# Antibody recognition of a bacterial DNA repair methyltransferase

The site on this bacterial methylated-DNA--[protein]-cysteine S-methyltransferase posed a mixed chemical problem. Its helices and loops set arginine and lysine beside small and nonpolar residues, so an antibody Fv had to accommodate both charge and hydrophobic surface. All structures and binding outcomes here were computed, and none came from experiment.

Target sequence: MLGCITFIKNVKKNSFAERVRDAVRQIPRGETRSYREVARAIGHPGAARAVGTVMKNNHDLSVPCHRVIRANGEIGGFNRGGSEAKKKLLKLESAI

Starting Fv: VH: QVQLRESGPGLVKPSQTLSLTCTVSGDSVTKRGYDWNWIRQRPGRGLEWIGYIYYAGFADYNPSLRSRIAISLETAKNQLSLRLSSVSAADTAIYYCARTYLDEDGDGDTNSIDFWGQGTLVTVSS VL: DIQMTQSPSSLSASVGDRVTITCRASHNINNDLNWYQQKPGKAPKLLIYAASNLASGVPSRFSGSGSRTDFTLTISSLQPEDFAAYYCQQTNSADFTFGQGTRLEIK

Predicted structure:
């Protein structure tokens, strides 16, 4: 648990969006994080809304956006094939 | 206390760009824990969220309007702006700017719009 | 996207009546739901946040309840100044969406 938070210390401070992407890259296969958890991890508690926007607009395939879900456990949207594709990816990873 | 005031032309011709400014007083548009929205209300209709901007560097928009919207901050003037391109009669509405309080703590609290501007009517007509 | 459906679309009631307005979300939104009141010719005003918490200055006759997908705004004893439109709004996603509104008329 605590190890995931410590990986964020190398996040670039110039861009909110890049800090989000770097934090999401640190989520291991088989795990998920909430948008709120990502926001807190990059030093912007309360900015889960903005984290969701960064994920929706992300086109970098190295960023595992499918591993970020809503705090209620609902599968959110996914810009690479919608929520069904995201659900399939998460099941493949045994994250859900 | 914090106040928001919309300004801009009340009449815009079809196919032109609607441009509005929201001037914020009593607080900074870059204050941590907040983001800023545009919301409109067409005649006889309900509230429709247009988009928002977070001061740390990006905006996002209602999917149904996305191709026609730009929202920006002018931090030196403590203002946010809305541009809506290619307007038609369907864009006639009262336009509001509004502040979101971004809740940082606890499962029981949500983000909420805690302050609204007075609204400005924009009519799209030949 | 998360759709919010309010009912009824309008209602008429007398001073002193108990009034109930409902809001249904297309997805589980936990308690990420707000209620707003909009009086004629005025900007909306926050009534309830996080499904059940009264905003500052809101009379105690207003209450909110519900979770997940089904939410209720209740006015326990309707007053003349409660003539207004009421809107629910979800904040579970970045694309804030409002219910279509409920117009409350006083008989």
């Amino acid at each position: 648990m605590l190890g995931c938070i410590t990986f964020i210390k190398n996040v670039k401070k110039n861009s909110f969006a890049e800090r989000v992407r770097d934090a999401v890259r640190q989520i291991p296969r088989g795990e998920t994080r909430s948008y709120r958890e990502v926001a807190r991890a990059i030093g912007h508690p309360g900015a889960a809304r903005a984290v969701g926007t960064v994920m929706k607009n992300n086109h970098d395939l190295s960023v595992p956006c499918h591993r970020v879900i809503r705090a209620n456990g609902e599968i959110g949207g996914f810009n690479r094939g919608g929520s069904e594709a995201k659900k399939k990816l998460l099941k493949l990873e045994s994250a859900i | 206390q914090v106040q928001l005031r919309e300004s801009g032309p009340g009449l815009v011709k079809p196919s032109q760009t609607l441009s509005l400014t929201c001037t914020v007083s009593g607080d900074s548009v870059t204050k941590r824990g907040y983001d800023w929205n545009w919301i409109r209300q067409r005649p006889g209709r309900g509230l429709e969220w247009i988009g928002y901007i977070y001061y740390a560097g990006f905006a996002d928009y209602n999917p149904s309007l996305r191709s026609r919207i730009a929202i920006s901050l002018e931090t030196a003037k403590n203002q946010l702006s809305l541009r809506l391109s290619s307007v038609s009669a369907a864009d006639t509405a009262i336009y509001y700017c509004a502040r979101t309080y971004l809740d940082e703590d606890g499962d029981g609290d949500t983000n909420s719009i805690d302050f609204w501007g007075q609204g400005t009517l924009v009519t799209v007509s030949s | 996207d998360i759709q919010m459906t309010q009912s009824p679309s309008s209602l008429s009631a007398s001073v002193g009546d108990r009034v109930t307005i409902t809001c249904r979300a297309s997805h589980n939104i936990n308690n990420d739901l707000n209620w707003y009141q909009q009086k004629p010719g005025k900007a909306p005003k926050l009534l309830i946040y996080a499904a059940s918490n009264l905003a500052s200055g809101v009379p105690s006759r207003f209450s909110g309840s519900g979770s997940r997908t089904d939410f209720t705004l209740t006015i326990s004893s309707l007053q003349p100044e409660d003539f207004a439109a009421y809107y629910c709004q979800q904040t579970n996603s970045a694309d804030f969406t409002f219910g279509q509104g409920t117009r409350l008329e006083i008989k």

HC and LC mark the antibody's heavy and light chains, each numbered sequentially; residues without a prefix belong to the target. At the start, HC Asp35, HC Asn37, HC Tyr52, HC Thr100, LC Ala94 and LC Phe96 surrounded Arg49. HC Tyr54 and HC Phe58 covered the patch around Phe16, while HC Asp60 and LC Asp95 paired with Lys56.

1. Isoleucine in place of LC Asp95, in CDR-L3, was predicted to diminish binding sharply. The aspartate had formed a salt bridge with Lys56, which a hydrocarbon side chain cannot do. The variant could not be placed reliably on the target, and the starting design remained the current lead.

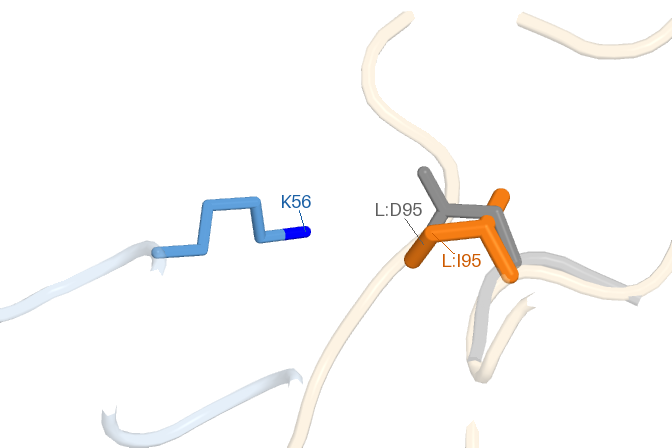
Isoleucine in place of LC Asp95 near Lys56, overlaid on the earlier pose, with the old side chain gray, the new one orange and the target blue. These views use one predicted model apiece and draw its polar contacts as dashes; the text goes by what most predictions agree on, which may be fewer bonds.

2. With glycine in place of HC Arg32 and tyrosine in place of LC Asn30, the modelled interaction got stronger. The CDR-H1 arginine gave up a hydrogen bond to the Gly43 backbone, while the CDR-L1 tyrosine lay against Glu74, where asparagine had made no lasting contact. Added packing or less positive charge near a basic surface may have helped. Neither swap was tested alone, and both were carried forward.

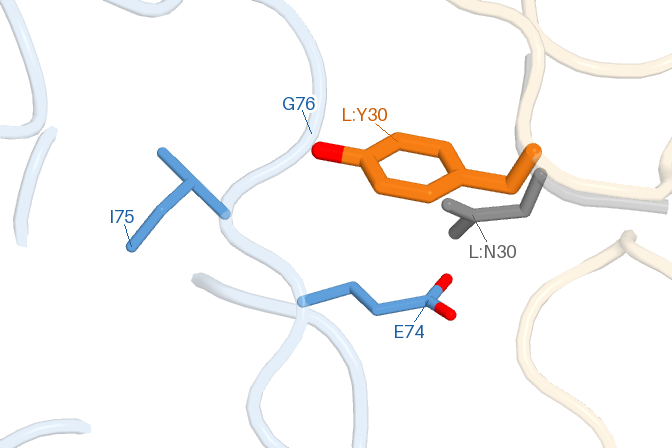
Tyrosine in place of LC Asn30 near Glu74 and Ile75, with the old binder overlaid on the new pose.

3. Valine in place of HC Tyr54, in CDR-H2, left predicted binding about the same. The ring had rested against Phe16, His44 and Ala47 and hydrogen-bonded to His44, whereas valine only grazed Ala47 and Ala50. HC Ala56 picked up contact with His44, and CDR-H3 traded contacts at Arg40 and Pro45 for ones at Arg36, perhaps offsetting the loss. Tyrosine stayed.

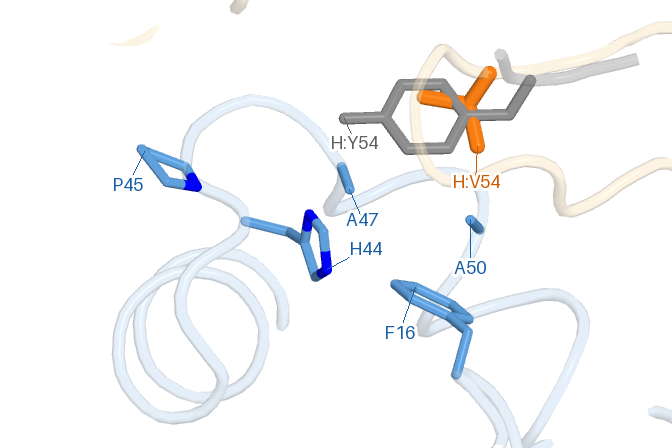
Valine in place of HC Tyr54 near Phe16, His44, Ala47 and Ala50.

4. A variant with glutamate in place of HC Asp35 and valine in place of HC Thr100 was far inferior by the score. Glutamate preserved the CDR-H1 salt bridge and packing with Arg49, but valine lacked the hydroxyl through which the CDR-H3 threonine had bonded to that arginine. The missing bond, the longer acid or both may have spoiled the fit, and the pair was dropped.

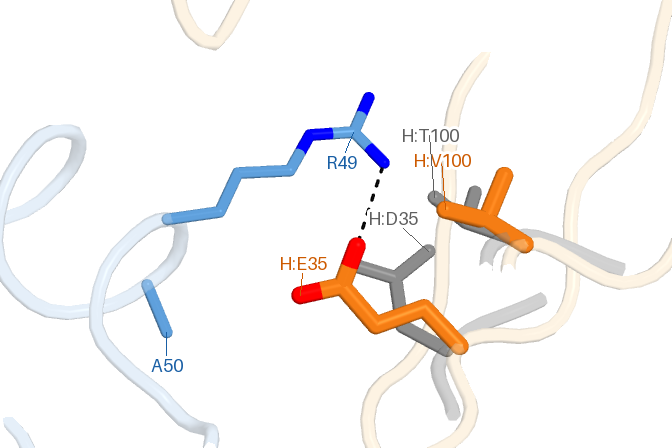
Glutamate in place of HC Asp35 and valine in place of HC Thr100, beside Arg49 and Ala50.

5. Arginine in place of LC Asp95 was predicted to destabilize the complex. It gained a hydrogen bond to Asn57 but set a positive charge beside Lys56. The lysine lost its salt bridges to both this position and HC Asp60, although its unfavorable approach to HC Arg66 also ended. As with isoleucine, removing the acid seemed costly, and aspartate was retained.

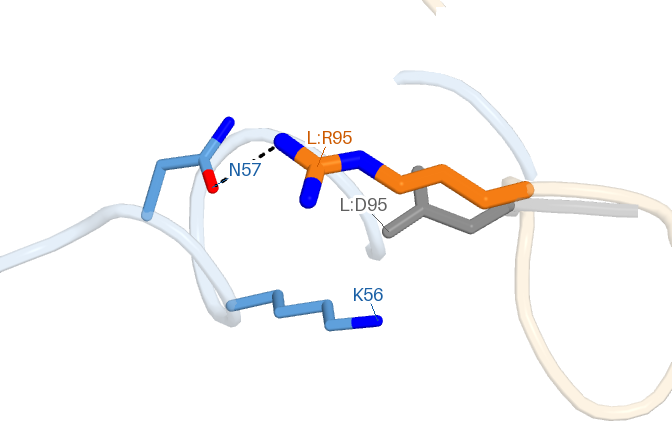
Arginine in place of LC Asp95 near Lys56 and Asn57.

6. Proline in place of LC Ala94, in CDR-L3, was predicted to boost binding. The backbone hydrogen bond to Arg49 survived, and the ring added packing against Gly52 and Thr53; it may also have stiffened the loop. Elsewhere, HC Glu104 lost contacts with Arg40 and Pro45 but settled against Arg36, which also gained a salt bridge from HC Asp109. This variant became the current lead.

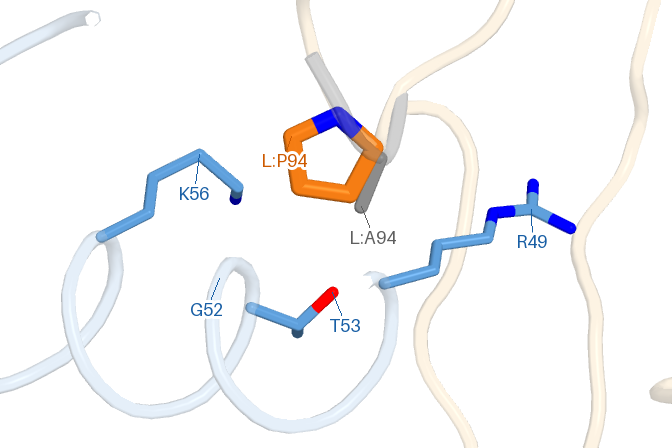
Proline in place of LC Ala94 among Arg49, Gly52, Thr53 and Lys56.

7. Glutamate in place of HC Tyr52, together with glutamine in place of HC Leu102, was expected to give a much weaker binder. The CDR-H2 tyrosine had lain against Arg49 and hydrogen-bonded to Thr53, and the CDR-H3 leucine had covered Gly46. Both swaps replaced packing surface with polar groups, but no dependable pose emerged and their effects could not be separated. Neither was kept.

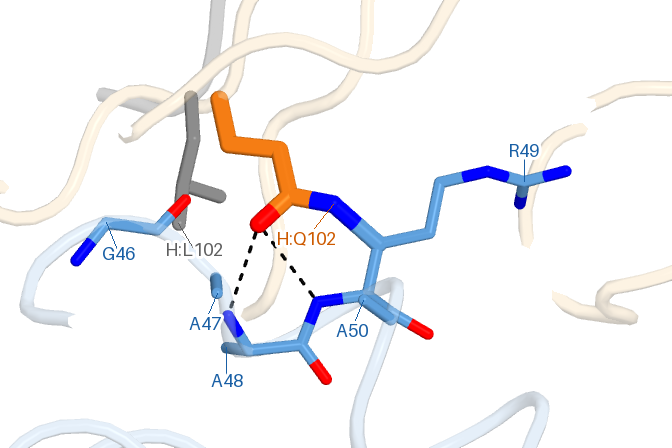
Glutamine in place of HC Leu102 near the stretch from Gly46 to Ala50.

8. The modelled interaction got much weaker with tryptophan in place of HC Tyr52. The larger ring contacted Arg49, Ala50 and Thr53 but lost the hydrogen bond to Thr53. Broader contact apparently could not replace a well-positioned hydroxyl, so the current lead stood.

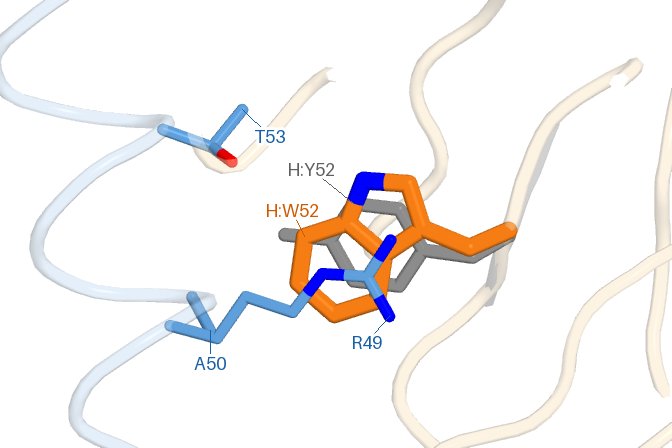
Tryptophan in place of HC Tyr52 beside Arg49, Ala50 and Thr53.

9. Glutamine in place of LC Phe96, in CDR-L3, was predicted to destabilize the complex severely. Phenylalanine had pressed against Arg49, and an aromatic face generally suits an arginine in a way that a flexible amide does not. The variant's position on the target was uncertain, and it was discarded.

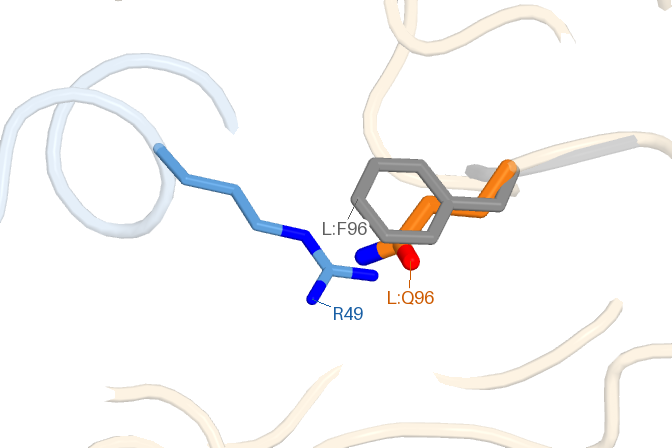
Glutamine in place of LC Phe96 near Arg49, overlaid on the earlier pose.

10. Valine in place of HC Tyr54, now in the lead containing LC Pro94, was essentially level by the score. The ring's packing and its hydrogen bond to His44 gave way to a faint touch on Ala50, and HC Ala56 again met His44. Lys56 lost both its bridge to HC Asp60 and its repulsive neighbor, HC Arg66. Tyrosine was kept, though it seemed less important than its contacts suggested.

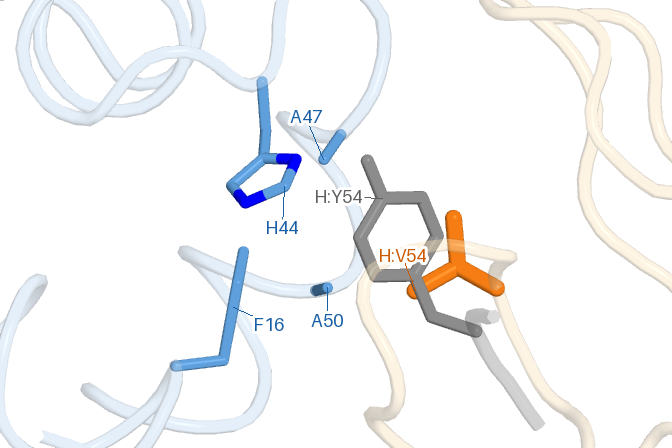
Valine in place of HC Tyr54 near Phe16, His44, Ala47 and Ala50.

11. Isoleucine in place of LC Asn92, in CDR-L3, made no clear difference to predicted binding. Both side chains only brushed Arg70, so polarity probably mattered little here. HC Phe58 lost its contact with Phe16, and the swap was not adopted.

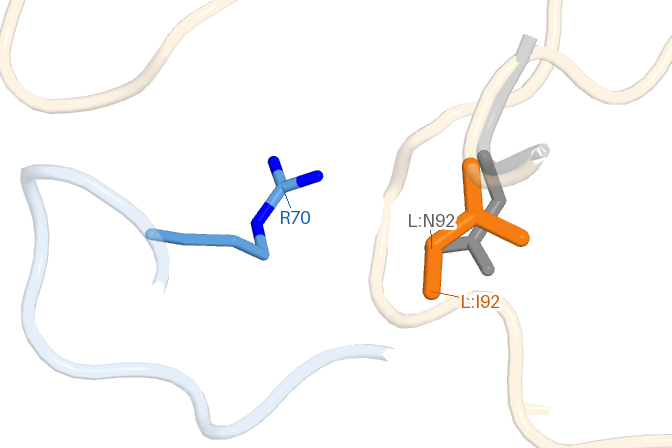
Isoleucine in place of LC Asn92 near Arg70.

12. With aspartate in place of both HC Glu104 and LC Pro94, the variant was far inferior by the score. The shorter CDR-H3 acid kept its contacts with Arg36, Arg40 and Gly46. LC Asp94 retained the backbone bond to Arg49 and added a hydrogen bond to Thr53 and a salt bridge to Lys56. Packing was lost on Gly52, between HC Phe58 and Ala50, and between LC Asp95 and Lys56. These contacts did not readily explain so large a decline, and both swaps were dropped.

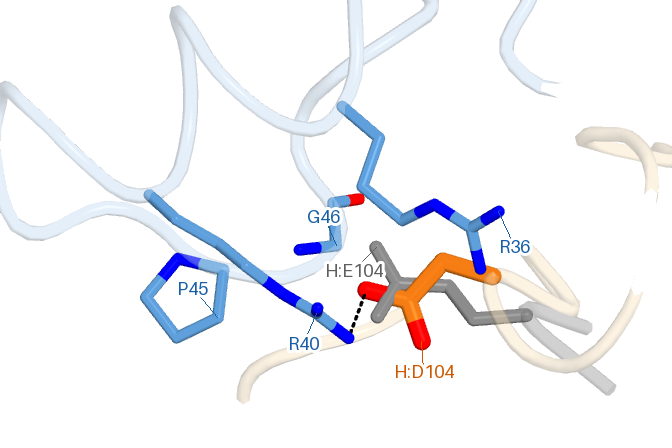
Aspartate in place of HC Glu104 near Arg36, Arg40, Pro45 and Gly46.

13. Histidine in place of HC Tyr52 was predicted to diminish binding greatly. No trustworthy pose was obtained, but the smaller ring probably could not both cover Arg49 and reach Thr53. Like the tryptophan result, this suggested that aromaticity alone was insufficient, and tyrosine remained.

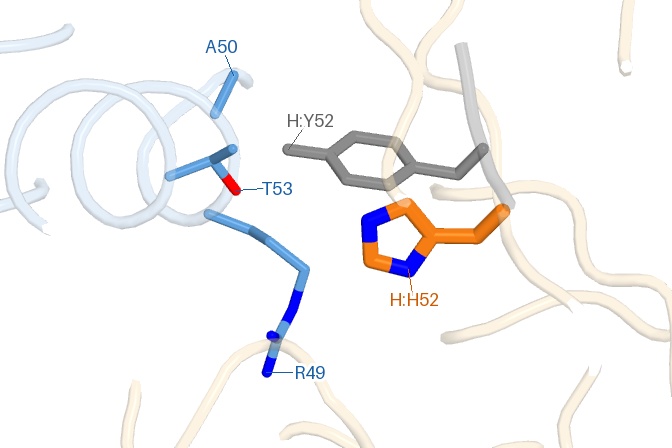
Histidine in place of HC Tyr52 near Arg49, Ala50 and Thr53.

14. Leucine in place of HC Asn111, in CDR-H3, was expected to make a stronger binder. Asparagine had scarcely reached Arg49, whereas leucine packed against it, plausibly completing the nonpolar wall around that long side chain. LC Pro94 exchanged contact with Gly52 for Lys56, and HC Glu104 lost its hydrogen bond to the Gly46 backbone. The variant took over as the current lead.

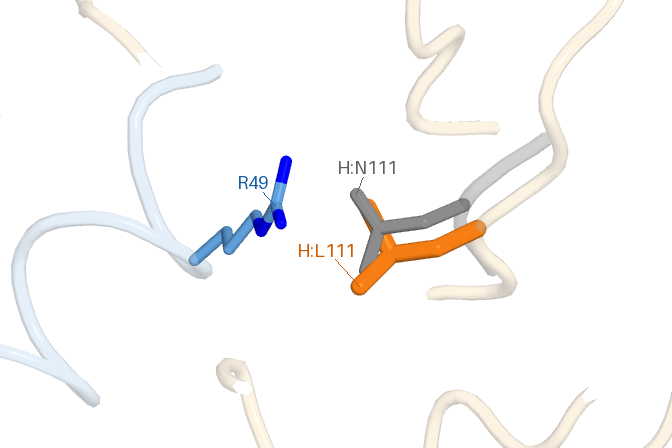
Leucine in place of HC Asn111 beside Arg49.

15. With leucine in place of HC Tyr55 and tryptophan in place of HC Gly106, the modelled interaction got weaker. A marginal CDR-H2 contact with His44 and the glycine's backbone hydrogen bond to Arg36 disappeared, and neither new residue engaged the target steadily. HC Glu104 regained its bond to Gly46. CDR-H3 may have needed glycine's flexibility, but the swaps were not separated, and neither was kept.

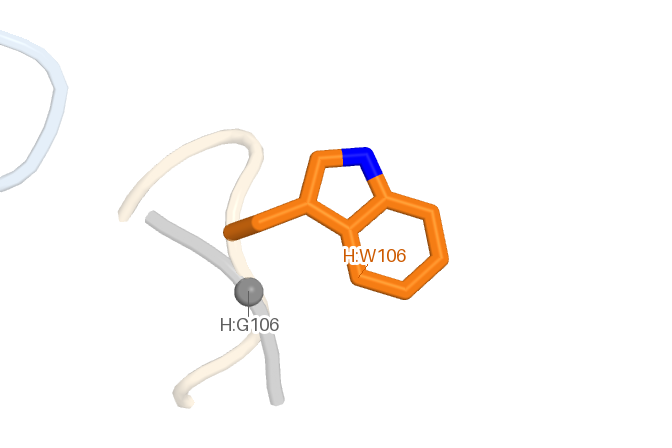
Tryptophan in place of HC Gly106, with no target residue near enough to be drawn.

The best design overall was variant 14, which carried HC Gly32, HC Leu111, LC Tyr30 and LC Pro94. It was far superior to the starting Fv by the score, and its interface was predicted with confidence.

Final Fv: VH: QVQLRESGPGLVKPSQTLSLTCTVSGDSVTKGGYDWNWIRQRPGRGLEWIGYIYYAGFADYNPSLRSRIAISLETAKNQLSLRLSSVSAADTAIYYCARTYLDEDGDGDTLSIDFWGQGTLVTVSS VL: DIQMTQSPSSLSASVGDRVTITCRASHNIYNDLNWYQQKPGKAPKLLIYAASNLASGVPSRFSGSGSRTDFTLTISSLQPEDFAAYYCQQTNSPDFTFGQGTRLEIK

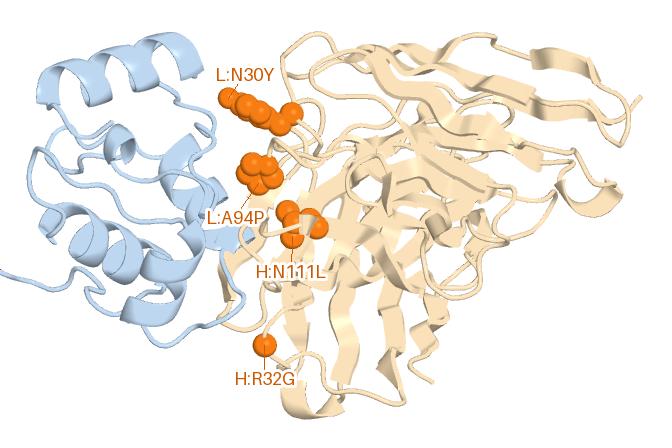
The final complex, with the target pale blue, the binder pale orange and the side chains that differ from the start as orange spheres.

The predictions favored, above all, a close enclosure for Arg49: polar partners at HC Asp35, HC Asn37 and HC Thr100, with packing from HC Tyr52, HC Leu111 and LC Phe96. Thr53 was best served by the HC Tyr52 hydroxyl and the LC Pro94 ring, and Lys56 by an acid at LC 95, supported by HC Asp60. Around this core, the preferred design placed HC Phe58 on the Phe16 patch, LC Tyr30 on Glu74, and the CDR-H3 acids HC Glu104 and HC Asp109 at Arg40 and Arg36. HC 54 tolerated valine, and LC 92 tolerated isoleucine. The changes to avoid were replacing HC Tyr52, even with another aromatic, exchanging LC Phe96 for an amide, and putting a nonpolar or positive side chain at LC 95.